Scientist: The target is immunity protein 53 of a polymorphic toxin system from Streptosporangiaceae, possibly just one domain of it: MPVPPKQLKSLVEDEVDSHAYKHWPQLGEVTVRWRGSYGYLTGHWDDDEDDTGFPLARIEYLGSPEMWTFAIYQPSSDSYQESVLLNGRPVGTPNEALDCACTIHLAQTDDHTR

The starting nanobody, numbered sequentially along its chain, is: QVQLVESGGGLVQAGGSLRLSCAASGRTSSAYGYGWFRQAPGKEREFVAAIRGHSGKLYYADSVKGRFTISRDNAKNTVYLQMNSLKPEDTAVYYCAAFRLYVDDGRPKFANVYWGQGTQVTVSS

The two are predicted to dock like this:
């Protein structure tokens, strides 16, 4: 199973957090935790004093910088479920995975706070 | 609001070392990045080094890479700048800062910046 190179991990960390800054300003930071071929995207609120973050998604490196699988975090089961991106494809970029996860998770958060 | 207090500045000979400290207090956020900027007389304030809030990722200006090291002690809520192999051109007022850090076009950028009062570093030849 391909493991993302150290340089690619560093780039993905910067790219997803930059993307979140531009498109999801309610988030203070998005971080990535790496385990083997998997990257775990975690969102952090800007004003959280004790912030372990909230899970957003898992991505899996397929051996190309542009090709990652996407799994959405399921709070009810504390698990990740393989899914498709907003464009209907099962594989894409880390930024596409972040957009999908934020669309799902942050829209639900807005509804509950009303 | 976050308050930042720098210490550790002073006079040092070229080739020497100094360690700056920045104590953060007041309203803080785990999402804040912290870093150091410097301003020499007659020049604009320039970026030196930064550490990202949650990830702890480090960023340095090219002029200080390999000589300066930024670090953080979360238990003390303090950020440090270890400055080695100092040169006369490192002479400046050094400011601690807190900010939202992001990367654009491969370069760190800083938003919502809070500044400390500054500490003078003078490197004699």
């Amino acid at each position: 199973m391909p493991v993302p190179p150290k340089q690619l991990k560093s780039l993905v960390e910067d790219e997803v957090d930059s993307h979140a800054y531009k498109h999801w300003p309610q988030l203070g930071e998005v971080t990535v935790r790496w385990r083997g071929s998997y990257g775990y995207l975690t969102g952090h609120w800007d004003d959280d004093e004790d912030d372990t973050g909230f899970p957003l998604a898992r991505i899996e490196y397929l051996g190309s910088p542009e090709m990652w699988t996407f799994a959405i975090y399921q709070p009810s089961s504390d698990s990740y479920q393989e899914s498709v991106l907003l464009n209907g494809r099962p594989v894409g970029t880390p930024n596409e995975a972040l957009d999908c996860a934020c669309t799902i998770h942050l829209a639900q958060t807005d509804d509950h706070t009303r | 609001q976050v308050q930042l207090v720098e210490s550790g500045g002073g006079l040092v000979q070229a080739g020497g070392s100094l360690r700056l400290s920045c104590a953060a207090s007041g309203r803080t956020s785990s999402a804040y990045g912290y870093g150091w900027f410097r301003q020499a007389p007659g020049k604009e304030r320039e970026f030196v080094a930064a550490i990202r809030g949650h990830s702890g990722k480090l960023y340095y200006a090219d002029s200080v890479k390999g000589r300066f090291t930024i670090s953080r002690d979360n238990a003390k809520n303090t950020v440090y700048l270890q400055m080695n192999s100092l040169k006369p051109e490192d002479t400046a007022v050094y400011y601690c800062a807190a900010f939202r850090l992001y990367v654009d076009d491969g370069r760190p950028k800083f938003a919502n910046v809070y500044w400390g009062q500054g500490t003078q570093v003078t490197v004699s030849s």

All structures and binding effects here are computed, and none is measured.

What happens when the nanobody takes His54 to Phe in CDR2 and Asp104 to Glu in CDR3?

Colleague: That variant outperforms the start in silico and becomes the template. Phe54 keeps the histidine's backbone hydrogen bond to target Glu29 and its packing against Glu29, His44 and Asp51, losing a hydrogen bond to Asp51 but reaching Asp48. Asp104 only grazes target Lys22, whereas the longer Glu104 forms a salt bridge with it. Either mutation could be helping.

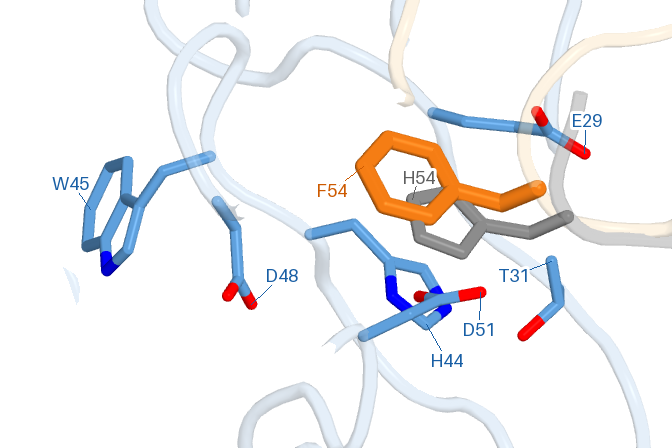
His54 to Phe near target Glu29, His44, Asp48 and Asp51, with the old side chain gray, the new one orange and target residues blue. The close-ups each come from a single predicted structure, whose polar contacts are dashed; the text goes by what most predictions agree on, which may be fewer bonds.

Scientist: How about Arg100 to Ser, Leu101 to Tyr and Tyr102 to Thr in CDR3?

Colleague: The variant scores far below the template and cannot be placed reliably on the target. In the template, Arg100 pairs with target Asp17, lies against Tyr21 and hydrogen bonds to the Gly28 backbone. Tyr102 rests on target Ser18 and Tyr21, while Leu101 only brushes Asp17. Serine lacks arginine's charge and reach, a plausible cause, though it is not tested alone.

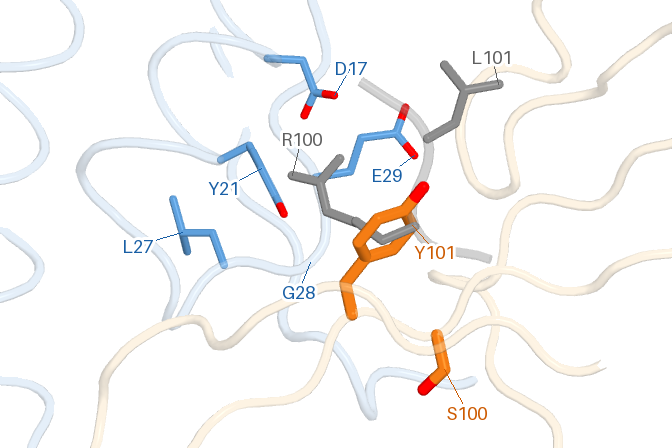
Arg100 to Ser and Leu101 to Tyr, laid onto the template's pose near target Asp17, Tyr21 and Gly28.

Scientist: What does reverting Phe54 to His do, with Glu104 kept?

Colleague: The modelled interaction gets weaker, so Phe54 stays. Histidine still touches target Glu29, His44 and Asp51, and hydrogen bonds to His44, but loses contact with Asp48. This isolates a benefit from phenylalanine, whose larger ring may cover this patch better despite the polar surroundings.

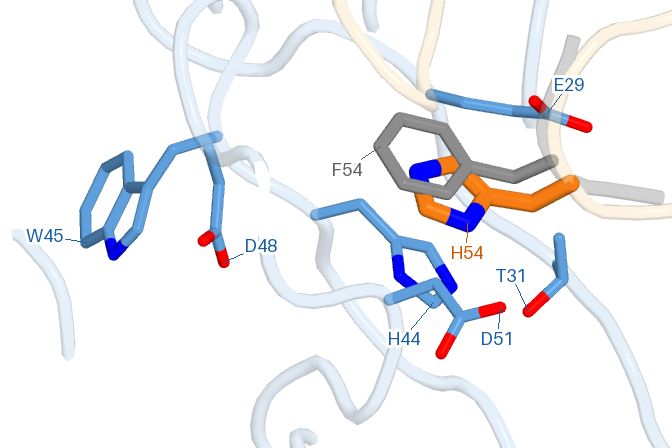
Phe54 to His beside target Glu29, His44, Asp48 and Asp51.

Scientist: And Arg52 to Leu, Phe54 to Arg and Ser55 to Glu, all in CDR2?

Colleague: It is a far poorer predicted binder, with no dependable bound arrangement. Leucine cannot replace Arg52's salt bridges to target Asp14 and Asp17. The Phe54 ring goes too, and Glu55 brings negative charge where serine hydrogen bonds to target Glu29. Any of these could contribute.

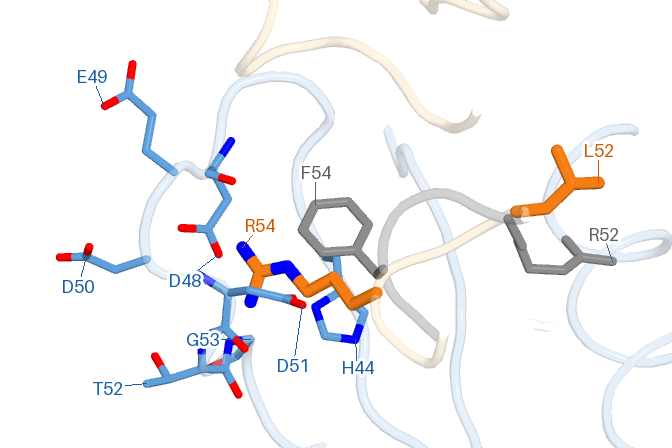
Phe54 to Arg and Arg52 to Leu, laid onto the template's pose, with target His44, Asp48 and Asp51 among the residues drawn.

Scientist: What about Ser55 to Arg with Leu101 to Phe?

Colleague: This pair greatly underperforms the template in silico, and its position on the target is uncertain. Both side chains grow, one replacing serine's hydrogen bond to target Glu29 and the other sitting at the edge of target Asp17. Crowding is possible, but the contacts do not identify the cause.

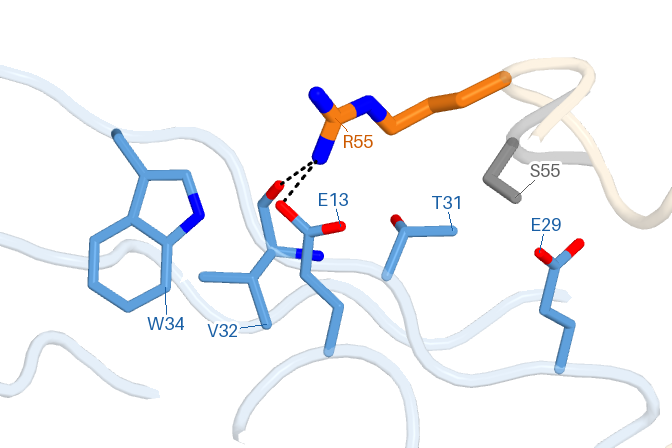
Ser55 to Arg near target Glu13, Glu29, Thr31 and Val32.

Scientist: Suppose the side chains shrink, with Ser55 to Gly and Tyr102 to Val?

Colleague: Predicted binding is about unchanged, and the template stays. Gly55 gives up the hydrogen bonds to target Glu29, and Val102 keeps contact with target Tyr21 but leaves Ser18. Meanwhile, binder Ser29 and Ser30 in CDR1 make new contacts with target Asp46, which may compensate. Neither Ser55 nor the Tyr102 ring appears indispensable.

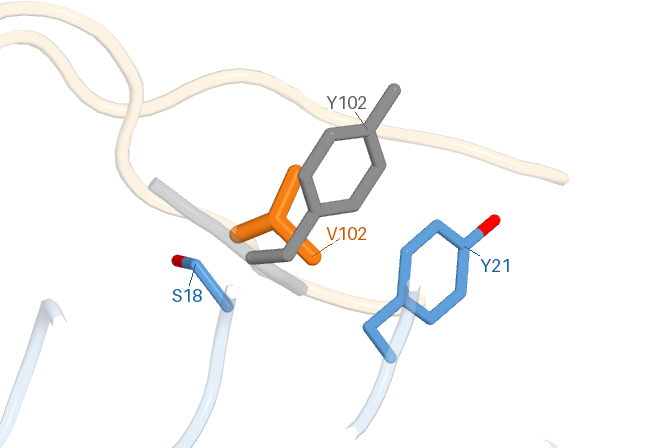
Tyr102 to Val beside target Ser18 and Tyr21.

Scientist: How do Arg52 to Trp and Tyr59 to Phe fare in CDR2?

Colleague: They are predicted to weaken binding greatly, leaving no trustworthy model of the complex. Tryptophan removes the charge that pairs with target Asp14 and Asp17, and phenylalanine lacks the hydroxyl that Tyr59 offers Asp14. Aromatic bulk seems a poor substitute for polar partners on this acidic helix.

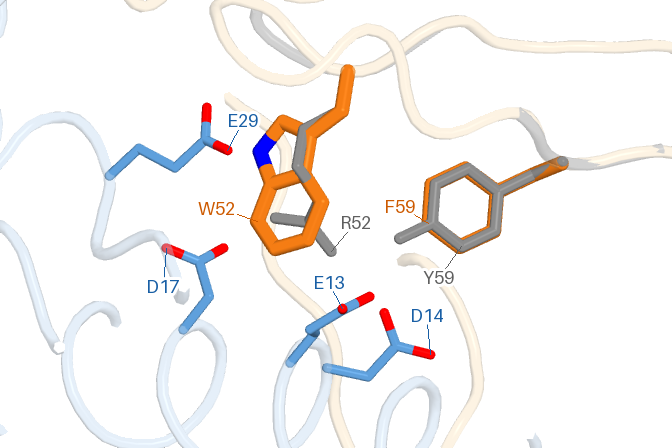
Arg52 to Trp and Tyr59 to Phe, laid onto the template's pose near target Glu13, Asp14, Asp17 and Glu29.

Scientist: And Arg52 to Phe with Ala111 to Gly?

Colleague: The modelled interaction gets much weaker, with no reliable docking. Position 52 again loses the ability to form salt bridges, while glycine removes the CDR3 methyl group that touches target Tyr21. The recurring loss of Arg52 makes it the likelier cause, although it never changes alone.

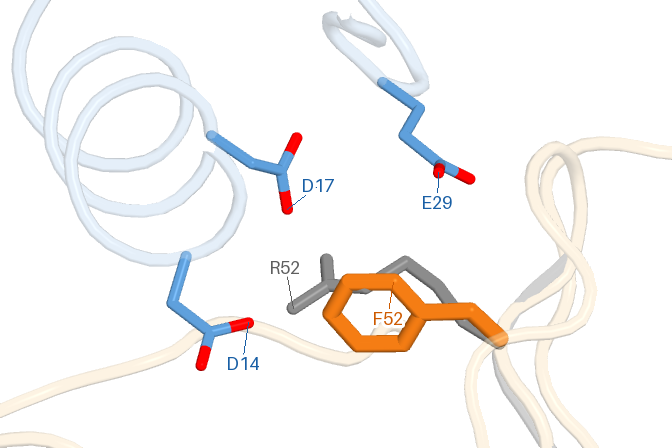
Arg52 to Phe, laid onto the template's pose beside target Asp14, Asp17 and Glu29.

Scientist: What comes of Ser29 to Pro, Ser55 to His and Val103 to Ala?

Colleague: That variant scores far below the template, and its binding mode is unresolved. Proline cannot donate a hydrogen bond as Ser29 does to the target's Asp46 backbone. Histidine adds bulk beside target Glu29, and alanine trims the side chain resting on target Asp14. With every CDR altered, the effects cannot be separated.

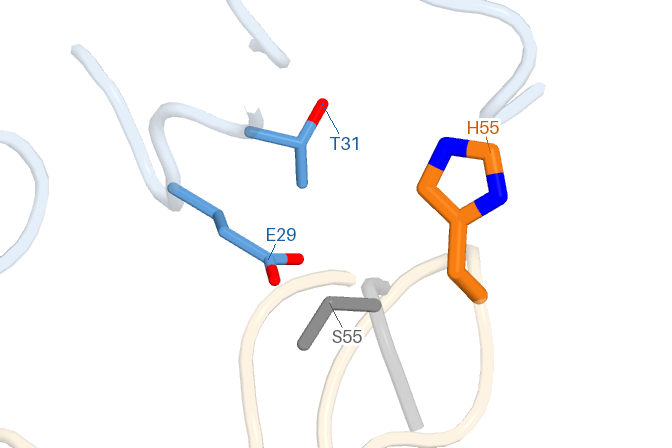
Ser55 to His near target Glu29 and Thr31.

Scientist: What about Gly53 to Arg and Leu58 to Thr in CDR2, plus Asp105 to Gly in CDR3?

Colleague: This is a better predicted binder and becomes the template. Gly53 only skims target Glu29, and Arg53 has similarly faint contact with Glu29, Asp46, Asp48 and Asp51. Positions 58 and 105 make no consistent target contact before or after. In CDR1, Tyr32 now settles against target Gly28 and Asp46, and Ser29 trades its hydrogen bond to Asp46 for packing. A more positive binder may suit this acidic surface, but no single mutation can be credited.

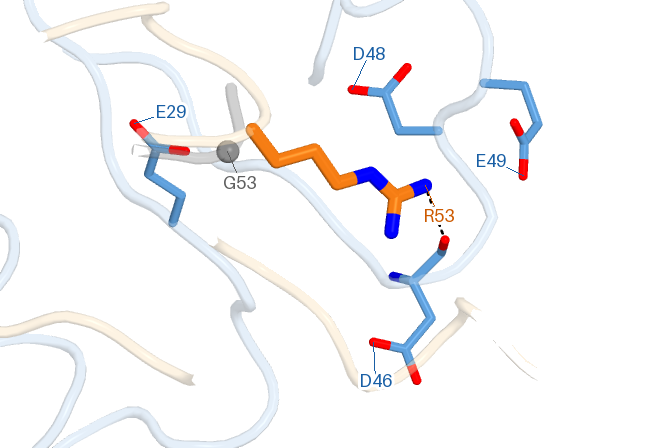
Gly53 to Arg near target Glu29, Asp46, Asp48 and Glu49.

Scientist: What does Lys57 to Leu do alone in CDR2?

Colleague: It is predicted to weaken binding sharply. Lys57 forms salt bridges with target Glu13 and Asp14 and hydrogen bonds to both the side chain and backbone of Ser10. Leucine merely leans on Glu13, and binder Arg100 also loses its salt bridge to target Asp17. This single mutation is good evidence that the charged amine matters.

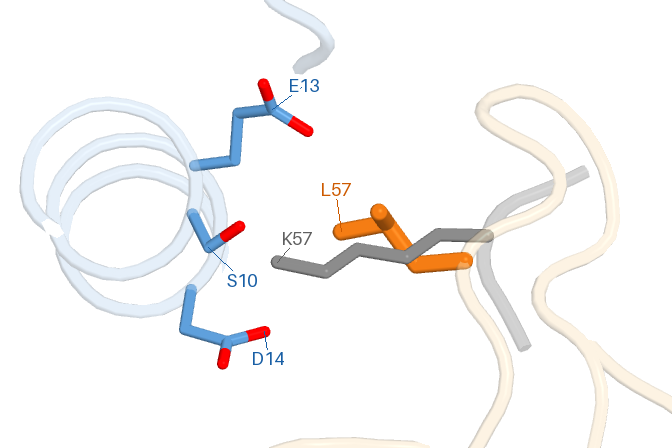
Lys57 to Leu beside target Ser10, Glu13 and Asp14.

Scientist: And Arg53 to Pro, Phe54 to Ala and Ser55 to Gln?

Colleague: The variant scores about level with the template, which is retained. Ala54 keeps the backbone bond to target Glu29 and contact with His44, but loses the ring's wider packing. Pro53 sits against target Glu29, and Gln55 extends to Glu13 and hydrogen bonds to the Val32 backbone. These gains may offset the missing ring and a lost salt bridge between binder Arg52 and target Asp14.

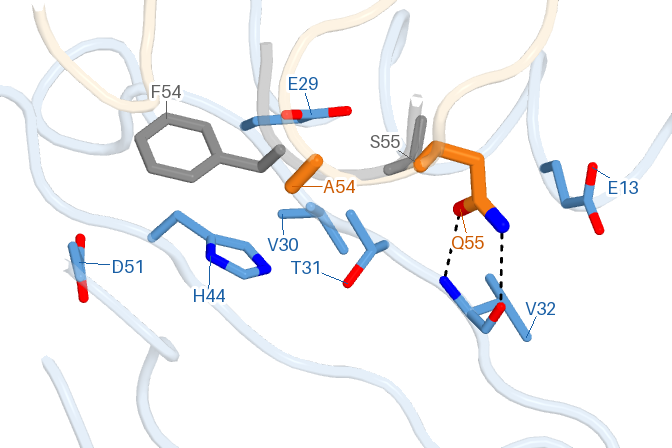
Phe54 to Ala and Ser55 to Gln near target Glu13, Glu29, Val32 and His44.

Scientist: How does Tyr59 to Trp compare?

Colleague: It underperforms by a wide margin in silico. Tyr59 rests against target Asp14 and hydrogen bonds to it, while tryptophan makes no lasting target contact. Binder Arg52 also loses its salt bridge to Asp14, and Lys57 its bond to the target's Ser10 backbone. Tyrosine's shape and hydroxyl probably help organize this whole cluster.

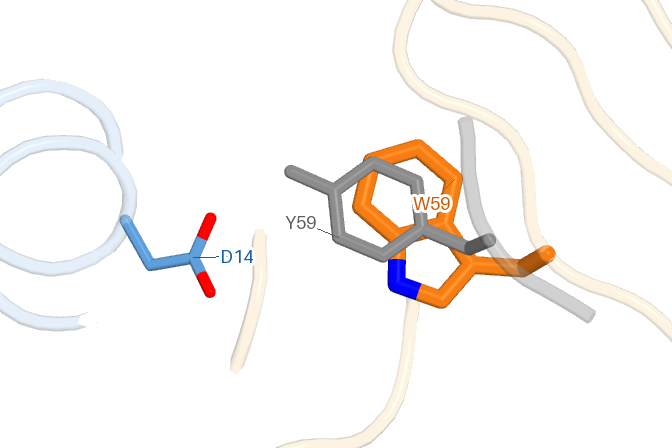
Tyr59 to Trp near target Asp14.

Scientist: What about Tyr32 to His, Ser55 to Arg and Ala111 to Pro?

Colleague: Together they give a poorer predicted binder. His32 keeps contact with target Gly28 and a hydrogen bond to Asp46, but loses tyrosine's packing against Asp46. Pro111 still touches target Tyr21. Arg55 gains a bond to the target's Val32 backbone, yet gives up those to Glu29 and approaches target Arg33. Repulsion between the arginines may contribute, which would also fit the earlier Arg55 variant.

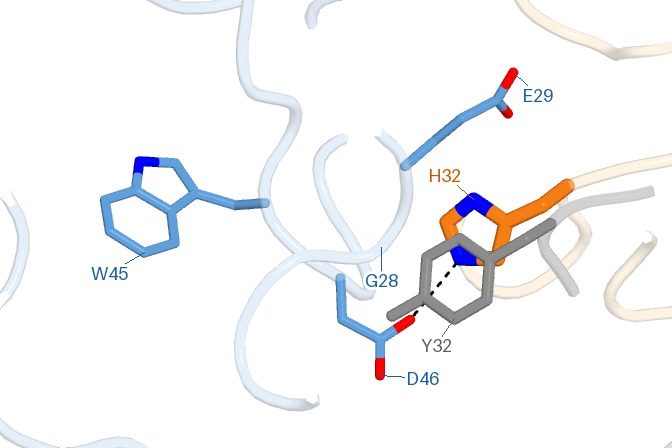
Tyr32 to His beside target Gly28, Glu29, Trp45 and Asp46.

Scientist: And Arg52 to Tyr, Tyr59 to Arg and Tyr102 to Met?

Colleague: The modelled interaction becomes far weaker, and no convincing placement emerges. The mutations replace Arg52 and Tyr59, both partners of target Asp14, along with the ring lying on target Ser18 and Tyr21. An arginine at 59 does not rescue this combination, suggesting that the charge must be in the proper place.

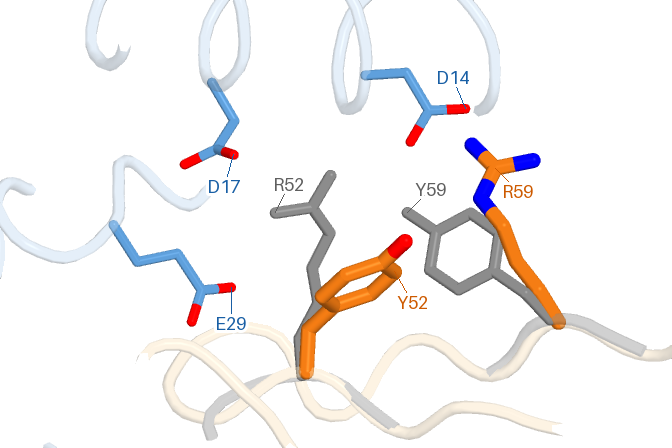
Arg52 to Tyr and Tyr59 to Arg, laid onto the template's pose near target Asp14, Asp17 and Glu29.

Scientist: What happens with Ser29 to Asp, Tyr32 to Arg and Val103 to Ile?

Colleague: The variant scores below the template. Arg32 gains a salt bridge to target Asp46 and hydrogen bonds to the Leu27 and Gly28 backbone, but binder Arg100 loses its bonds to target Gly28 and Asp17, so the arginines may compete. Asp29 loses serine's packing and hovers near target Asp46, Asp47 and Glu49, all like charges. Ile103 preserves valine's contacts with target Asp14 and Ser18.

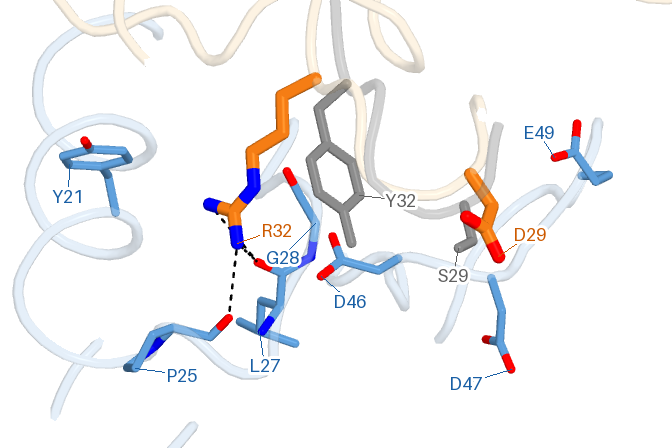
Tyr32 to Arg and Ser29 to Asp near target Leu27, Gly28, Asp46, Asp47 and Glu49.

Scientist: What does Phe99 to Gly do in CDR3?

Colleague: It is predicted to strengthen binding and becomes the template. Neither residue makes sustained contact with the target, but neighbouring Arg100 gains a hydrogen bond to the target's Leu27 backbone. Glycine may let the loop settle more comfortably. That bond also appears in the Leu57 and Trp59 variants, however, so it does not guarantee an improvement.

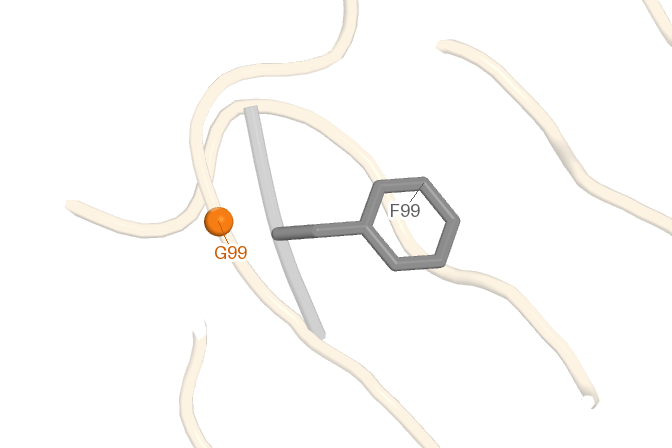
Phe99 to Gly, with no target residue close enough to be drawn.

Scientist: Which design comes out best overall?

Colleague: The Gly99 variant, a far better predicted binder than the start, with a confidently modelled interface. It carries Gly53 to Arg, His54 to Phe, Leu58 to Thr, Phe99 to Gly, Asp104 to Glu and Asp105 to Gly.

Its sequence is: QVQLVESGGGLVQAGGSLRLSCAASGRTSSAYGYGWFRQAPGKEREFVAAIRRFSGKTYYADSVKGRFTISRDNAKNTVYLQMNSLKPEDTAVYYCAAGRLYVEGGRPKFANVYWGQGTQVTVSS

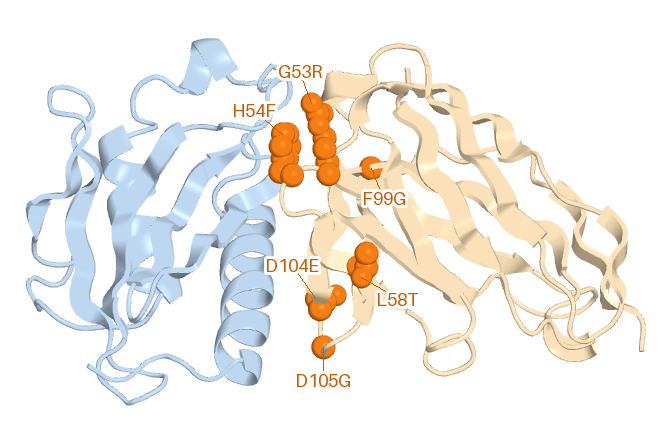
The whole final complex, with the target pale blue, the binder pale orange and side chains that differ from the start as orange spheres.

Scientist: So what does this target want from a binder?

Colleague: The predictions favor precisely placed positive and polar groups against the target helix bearing Ser10, Glu13, Asp14 and Asp17. Binder Lys57 and Tyr59 have the clearest support, from single mutations. Arg52 and Arg100 also appear central, though they only change alongside other residues.

Around that core, the models prefer Phe to His at binder position 54, against target Glu29 and His44, although Ala is tolerated when its neighbours change too. Binder Ser29 and Tyr32 suit target Asp46, Val103 rests on Asp14, and Tyr102 and Ala111 cover Tyr21, with Val tolerated at 102. Position 55 accommodates Ser, or Gly or Gln in the combinations tried, and Gly is favored over Phe at 99.

The predictions argue against uncharged replacements for binder Arg52, Lys57 or Arg100, and against Trp at 59. More tentatively, they discourage Asp at 29 beside the target's acidic loop, Arg at 32 where it may displace Arg100, and Arg at 55 beside target Arg33.